Substitutions in a minibinder against Tdi1

The target is a T6SS immunity protein Tdi1 domain-containing protein from Sinomonas albida.

Target sequence: MKMFGRKRAGIPASLYFLFDGAVPLEDGDGVKVGDAFTHAIGYSALGHVFVVNESSMEFGVYHPFKAASKNYGPFDSVQAFQAAVLEDEGFRVFVLEPDLQAQVVGRLGQLGDGEVFYPVPYPFVGGSGEPQTYDKGKFWTFLQVVDAMQG

Starting binder, the first baseline: MTIEELSKKFEKKLEELDKKVESGEVEYDPEEVLEKQKKRLKERGLEYNFEVSEEDMKKVLRAVYAVAGEVSERLQAEMFHVLMKKLEKENQ

Computed backbone of the complex, before any changes:
Amino acid sequence: MKMFGRKRAGIPASLYFLFDGAVPLEDGDGVKVGDAFTHAIGYSALGHVFVVNESSMEFGVYHPFKAASKNYGPFDSVQAFQAAVLEDEGFRVFVLEPDLQAQVVGRLGQLGDGEVFYPVPYPFVGGSGEPQTYDKGKFWTFLQVVDAMQG
Amino acid sequence: MTIEELSKKFEKKLEELDKKVESGEVEYDPEEVLEKQKKRLKERGLEYNFEVSEEDMKKVLRAVYAVAGEVSERLQAEMFHVLMKKLEKENQ
Repeated sequence: MKMFGRKRAGIPASLYFLFDGAVPLEDGDGVKVGDAFTHAIGYSALGHVFVVNESSMEFGVYHPFKAASKNYGPFDSVQAFQAAVLEDEGFRVFVLEPDLQAQVVGRLGQLGDGEVFYPVPYPFVGGSGEPQTYDKGKFWTFLQVVDAMQG
Repeated sequence: MTIEELSKKFEKKLEELDKKVESGEVEYDPEEVLEKQKKRLKERGLEYNFEVSEEDMKKVLRAVYAVAGEVSERLQAEMFHVLMKKLEKENQ
């Protein structure tokens, strides 16, 4: 059993999660980053994928609903990337969206291990993106479904 | 996307579903699932009759069920609709 499969009452929900070790990206995962990135290092509660090219140590963020990634350049470590990008106030406000996550958590409860929140229907098929449309499910399955629906 | 491409993309999920059906863990009736999803699409105001054979519709639906059936019935219906529209367009 994983050490924390469910958050305790009274503890703020995490906006993102980092893997214990980098996970190789494979064809069929739905992370469309080509050769620019080679591994996933984590994900946001809203399904963004944090990625790295282990040869160049360049880090990025993959946005599933846009099928696009942003390269944030090289960092010495995951922790350096975390401090510079994932903890940046602009990134937190505009990408992690803590107010939206809080509303969704209030309705659906905290995420379990490997879960993300997503709106239904997805934005690229006309979903409103409002908190009441959200559901939750497994991160890797979410990526595969989004990829399949985008073509 | 062709049915062959879809089946290859979700091959692992389809194999997992096949094992669950074979063991009796899951009961999967293609006719019942298809009629249920058509009803859901109709209720949502989405197109639910396609210029695609019922055999091909059932193949797409089985892939959708294998991937999204444990997640949400709403997502399952949306995925089915999107994939059916793509298949219909490719047949033109």

Every structure and outcome here is a computed prediction rather than a measurement.

How does F10R+E78L affect the bound state? It is predicted to be greatly destabilised, with no reliable pose. In the baseline, binder F10 in helix 1 rests against the target's Q144 and A148, while E78 in helix 4 lies on the target's P121. A charged arginine may suit the phenylalanine's spot poorly, though either substitution could be responsible.

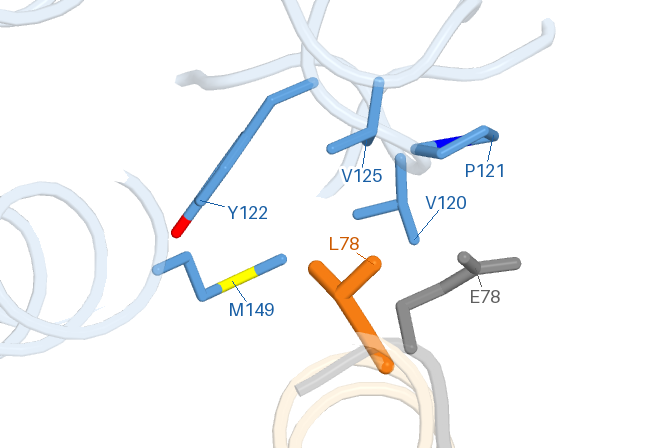
E78L overlaid on the baseline pose near target V120, P121 and V125, with the old side chain gray, the new one orange and target residues blue. Each close-up shows one of several predicted models, with close polar atoms joined by dashes; only those that persist from model to model count as bonds in the text.

Would V71R+K86E be worth keeping? No, predicted binding declines sharply, and the binder cannot be placed with confidence. Its loop residue V71 only grazes the target around Y118 and T141, and K86 in helix 4 brushes target residues A148 to G151. Both substitutions change charge, but such faint contacts do not explain the loss.

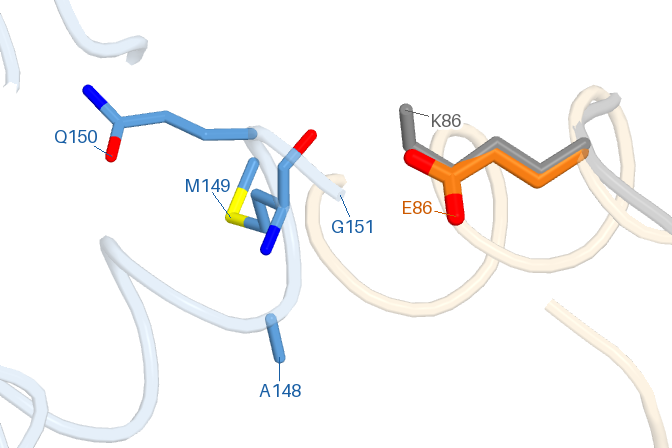
K86E overlaid on the baseline pose beside target A148, M149, Q150 and G151.

Does L75F+K86M enhance binding? No, the model expects far weaker binding and finds no convincing pose. Binder L75, in helix 4, nestles among the target's Y118, Y122 and V145, where a rigid ring may be too bulky. The simultaneous loss of K86's charge leaves the cause uncertain.

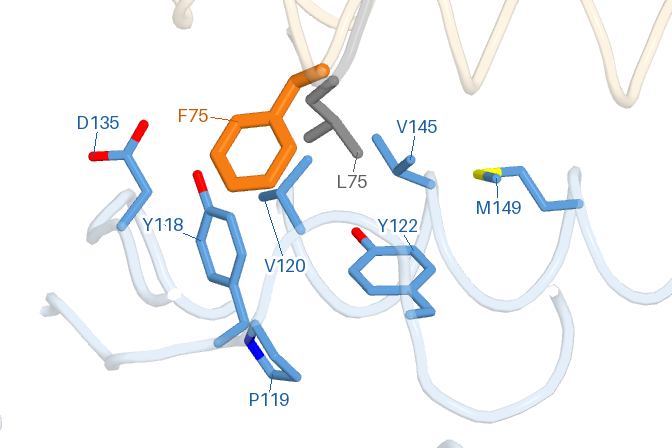
L75F overlaid on the baseline pose among target Y118, Y122 and V145.

Is it fair to say that S72R+V82L outperforms the baseline? No, it is predicted to do much worse, with no dependable pose. The binder's loop residue S72 lightly touches target D135, and V82 in helix 4 leans on target M149. Arginine might seem a natural partner for aspartate, but both replacements are larger and may not fit.

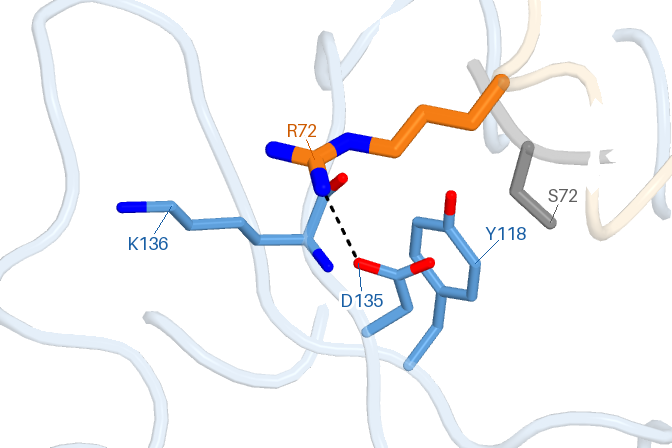
S72R with target Y118, D135 and K136.

How does L34Y+L83I compare with the baseline? It is predicted to bind far better and becomes the new baseline. Binder position 34, in helix 2, makes no lasting target contact with either side chain, and position 83, in helix 4, still only grazes target A148.

The changes appear elsewhere. Binder K9 gains a backbone hydrogen bond to target Q144, V67 settles on target T141, and E70 pairs backbone to backbone with target K138, although M79 leaves target M149. The substitutions may act indirectly, through how the binder's helices sit together.

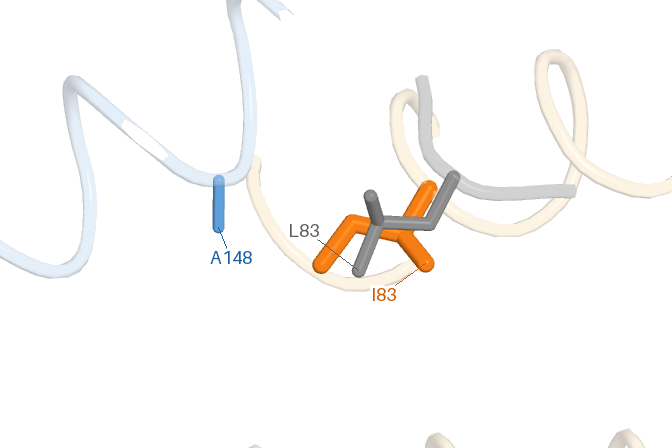
L83I beside target A148.

What does S72E+E78D do to the bound state? It is strongly destabilised in the prediction. In this baseline, binder S72 hydrogen bonds to the target's Y118 and D135. Glutamate loses those bonds and brings a negative charge close to D135. The shorter D78 barely reaches target P121, and the binder's backbone pairing with target K138 also disappears.

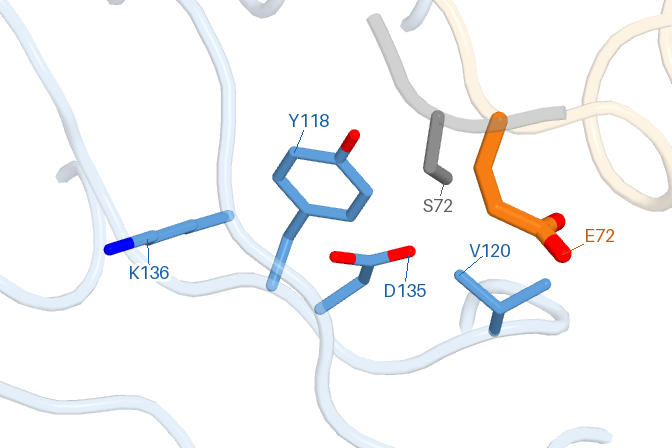
S72E with target Y118, V120 and D135.

If E78W+H81Q were adopted, would it be worth keeping? Yes, predicted binding improves, and both substitutions join the baseline. Where binder E78 lay only on target P121, tryptophan spreads across V120, P121 and V125. A broad ring plausibly suits this nonpolar target loop. Position 81, also in helix 4, has no persistent target contact before or after, though its contribution cannot be separated.

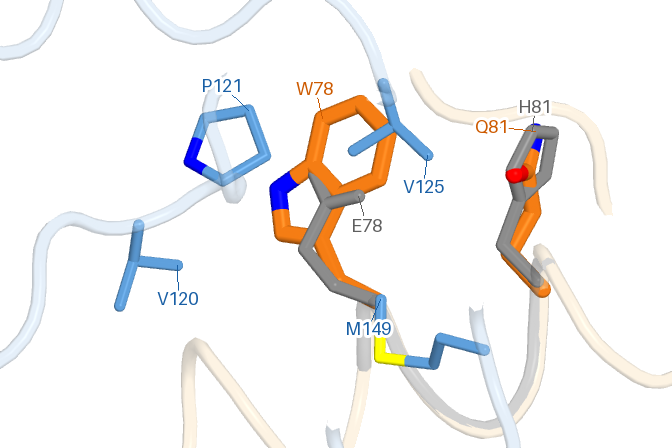
E78W and H81Q with target V120, P121, V125 and M149.

Does E70T+S72Y strengthen binding? No, predicted binding falls steeply, and no trustworthy pose emerges. In the baseline, binder E70 pairs with the backbone of target K138 and hydrogen bonds to T141, while S72 bonds to target Y118 and D135. A branched threonine and a large tyrosine may distort this closely fitted binder loop.

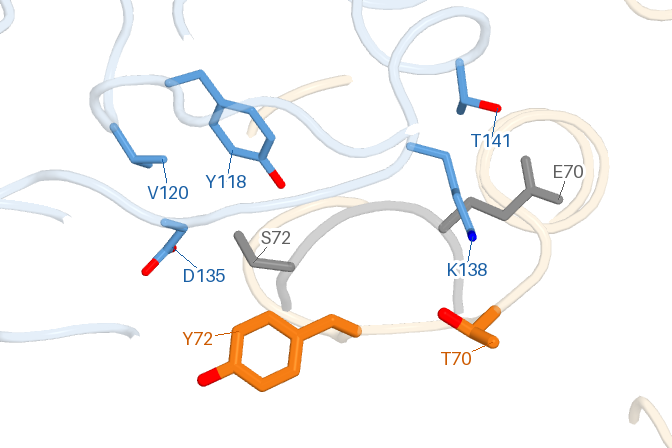
S72Y and E70T overlaid on the baseline pose near target Y118, D135, K138 and T141.

Can M1F+F10L be said to beat the baseline? No, it is expected to fall far short. The binder's first residue remains marginal, brushing target A148 and now G151. L10 touches the same target residues as F10 did, Q144, V145 and A148, but binder K9 loses its backbone bond to Q144 and R74 its bond to the backbone of target V120. The smaller leucine may seat helix 1 differently.

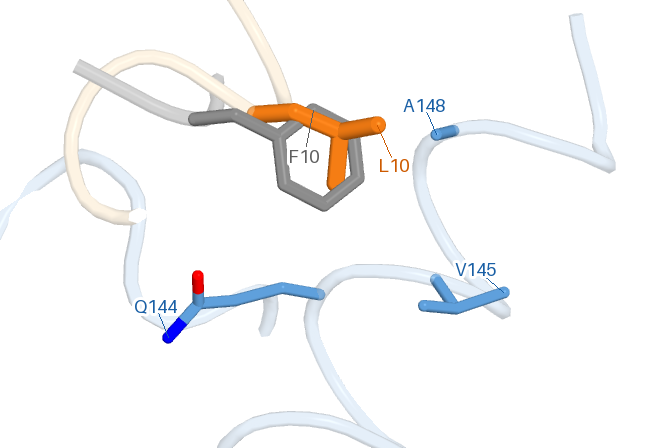
F10L against target Q144, V145 and A148.

Where does K12L+S72G stand against the baseline? It probably binds far worse, and the model cannot settle on a pose. Leucine cannot keep the salt bridge between binder K12, in helix 1, and target E26. Glycine removes the S72 hydroxyl that bonds to target D135 and may also loosen the binder's loop.

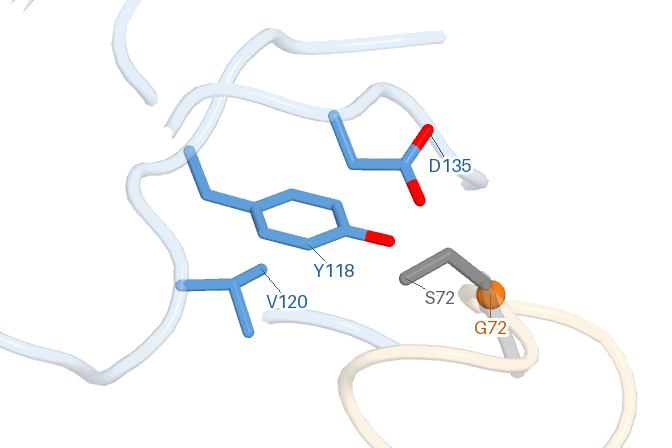
S72G with target Y118, V120 and D135.

What is the impact of R44M+M57R on the bound state? It is predicted to be stabilised, so this variant becomes the baseline. Neither binder position, in helices 2 and 3 respectively, holds a contact with the target before or after. Binder F10 even loses its contact with target V145, so the contacts do not explain the gain.

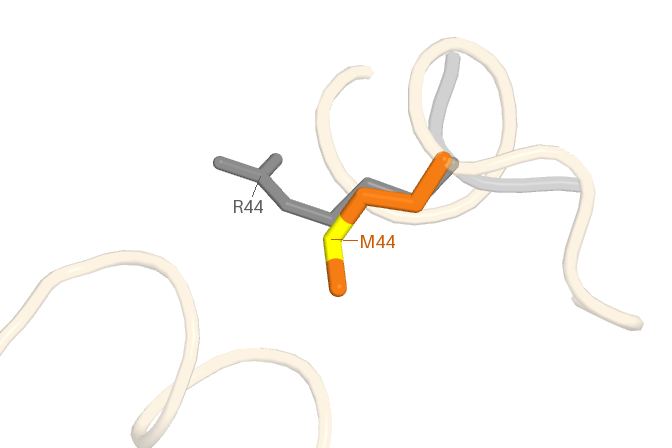
R44M, with no target residue close enough to be drawn.

Is V67L+E70D worth adopting? No, predicted binding declines. Binder D70 keeps the glutamate's contacts with target K138 and T141. At position 67 in helix 3, however, valine sat against T141 and leucine only skims it and V145. Binder K13 also loses its hydrogen bond to T141, so a poorer fit around that threonine is a possible cause.

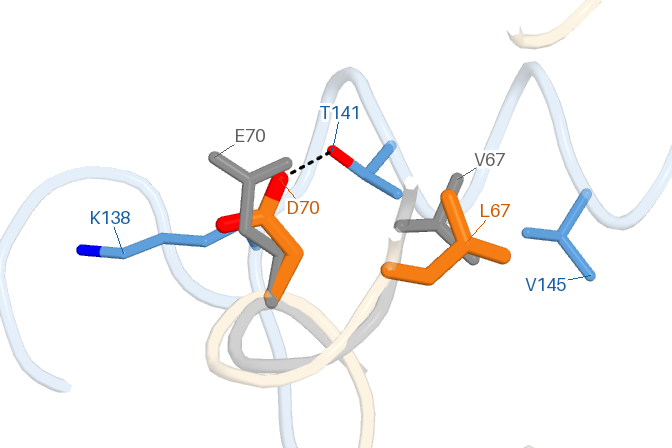
E70D and V67L with target K138, T141 and V145.

Does F10I+L75Y improve binding? No, the prediction is much weaker binding. Binder Y75 keeps leucine's partners, adds target V120 and hydrogen bonds to target Y122. But I10 loses the phenylalanine's hold on target Q144 and A148, and binder K9 and K13 shed contacts nearby. Helix 1 may need the aromatic ring, or tyrosine may crowd position 75.

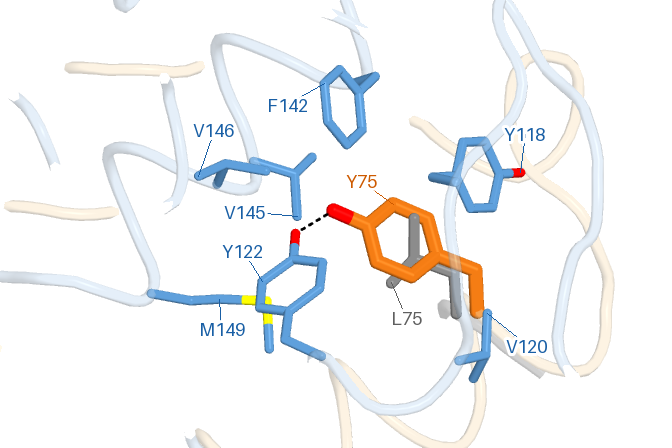
L75Y among target Y118, V120, Y122 and V145.

Would it be accurate to say that S72A+V82Y outperforms the baseline? No, it is predicted to trail by a wide margin. Binder A72 retains the backbone hydrogen bond to target Y118 but lacks serine's side-chain bonds to Y118 and D135, and binder R74 loses its salt bridge to D135. Y82 adds contact with target V125 and a bond to the backbone of M149, which apparently do not compensate.

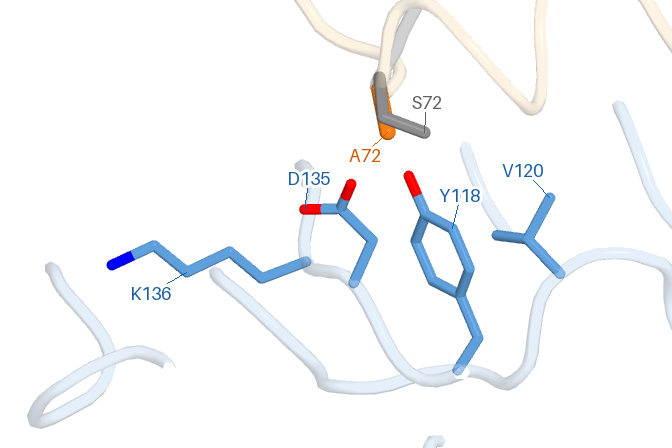
S72A with target Y118, V120 and D135.

How does F10A+R74E measure up to the baseline? It probably does far worse, with no credible pose. Binder R74, in helix 4, donates hydrogen bonds to the backbones of target V120 and T133 and forms a salt bridge with D135. Glutamate can do neither and would be expected to repel D135, while alanine strips the ring from binder position 10.

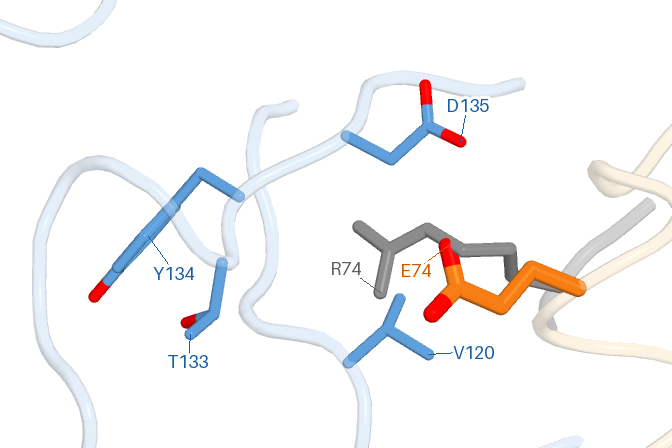
R74E with target V120, T133 and D135.

How does the bound state respond to S72D+V82Y? It is predicted to be destabilised. Binder Y82 again lies on target V125 and M149, while W78 slips off target V120. D72 puts a like charge beside target D135 but keeps both backbone and side-chain bonds to Y118. The loss is smaller than with S72A+V82Y, which suggests that hydrogen bonding here is valuable even at an electrostatic cost.

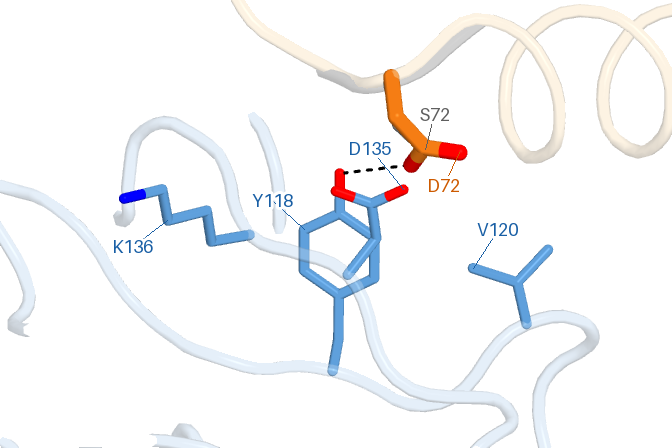
S72D with target Y118, V120 and D135.

Would V67I+L75N be worth retaining? Not especially, since predicted binding barely changes, and the baseline stays. Binder N75 gives up target V145 but keeps Y118 and Y122, reaches V120 and hydrogen bonds to Y122. Meanwhile I67 holds target T141 and picks up V145, so one substitution may be offsetting the other.

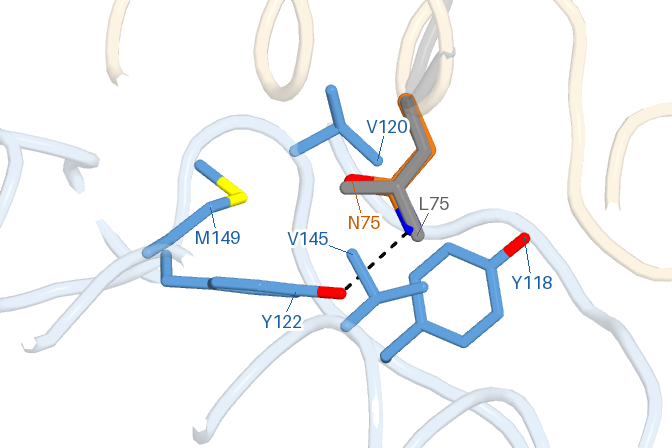
L75N among target Y118, V120, Y122 and V145.

Does R74M+K86R enhance binding? No, it greatly reduces predicted binding. Binder R86 keeps lysine's hydrogen bond to the backbone of target M149 and adds one to A148, though it no longer packs against M149. M74 still rests on target V120 but loses arginine's backbone partners and the salt bridge to D135, which seems the likelier cause.

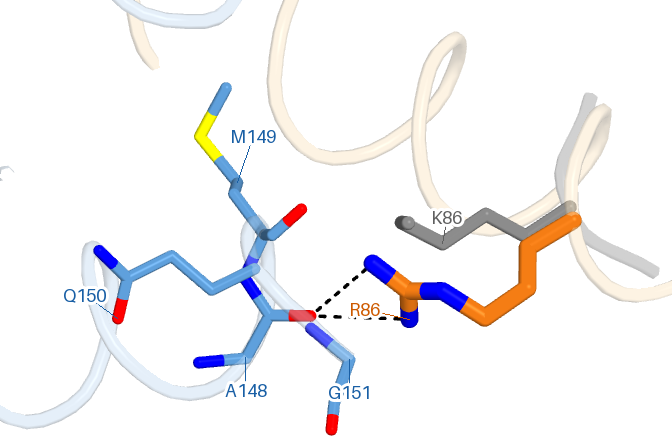
K86R beside target A148, M149, Q150 and G151.

The best design overall carries L34Y+L83I, E78W+H81Q and R44M+M57R. It has a confidently modelled interface and is predicted to bind far better than the starting binder.

Final sequence: MTIEELSKKFEKKLEELDKKVESGEVEYDPEEVYEKQKKRLKEMGLEYNFEVSEEDRKKVLRAVYAVAGEVSERLQAWMFQVIMKKLEKENQ

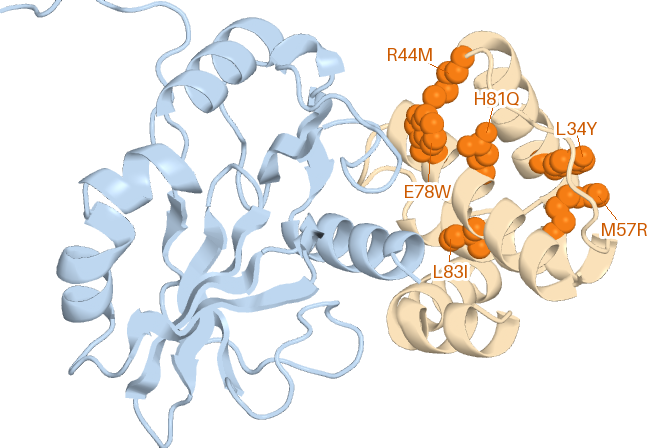
The final complex, with the target pale blue, the binder pale orange and side chains that differ from the start as orange spheres.

Because the substitutions came in pairs, what this target wants remains an inference. At its Y118 and D135, the predictions favor a small hydrogen-bonding side chain at binder position 72, with serine faring best, and an arginine at 74 that reaches both D135 and nearby backbone. Binder E70 anchors the same loop to target K138 and T141, with a branched residue at 67 beside it.

On the nonpolar surfaces, the predictions favor phenylalanine at binder position 10 against target Q144 and A148, a broad ring at 78 over V120, P121 and V125, and moderate size at 75 and 82, which face Y122 and M149 respectively. Binder lysines 9, 12, 13 and 86 add polar contacts with target D147, E26, T141 and the M149 backbone. Positions away from the interface also appear to matter.

The predictions argue against replacing F10 or S72, removing the positive charge at binder position 74, placing acids beside target D135, and putting aromatic rings at binder positions 75 or 82.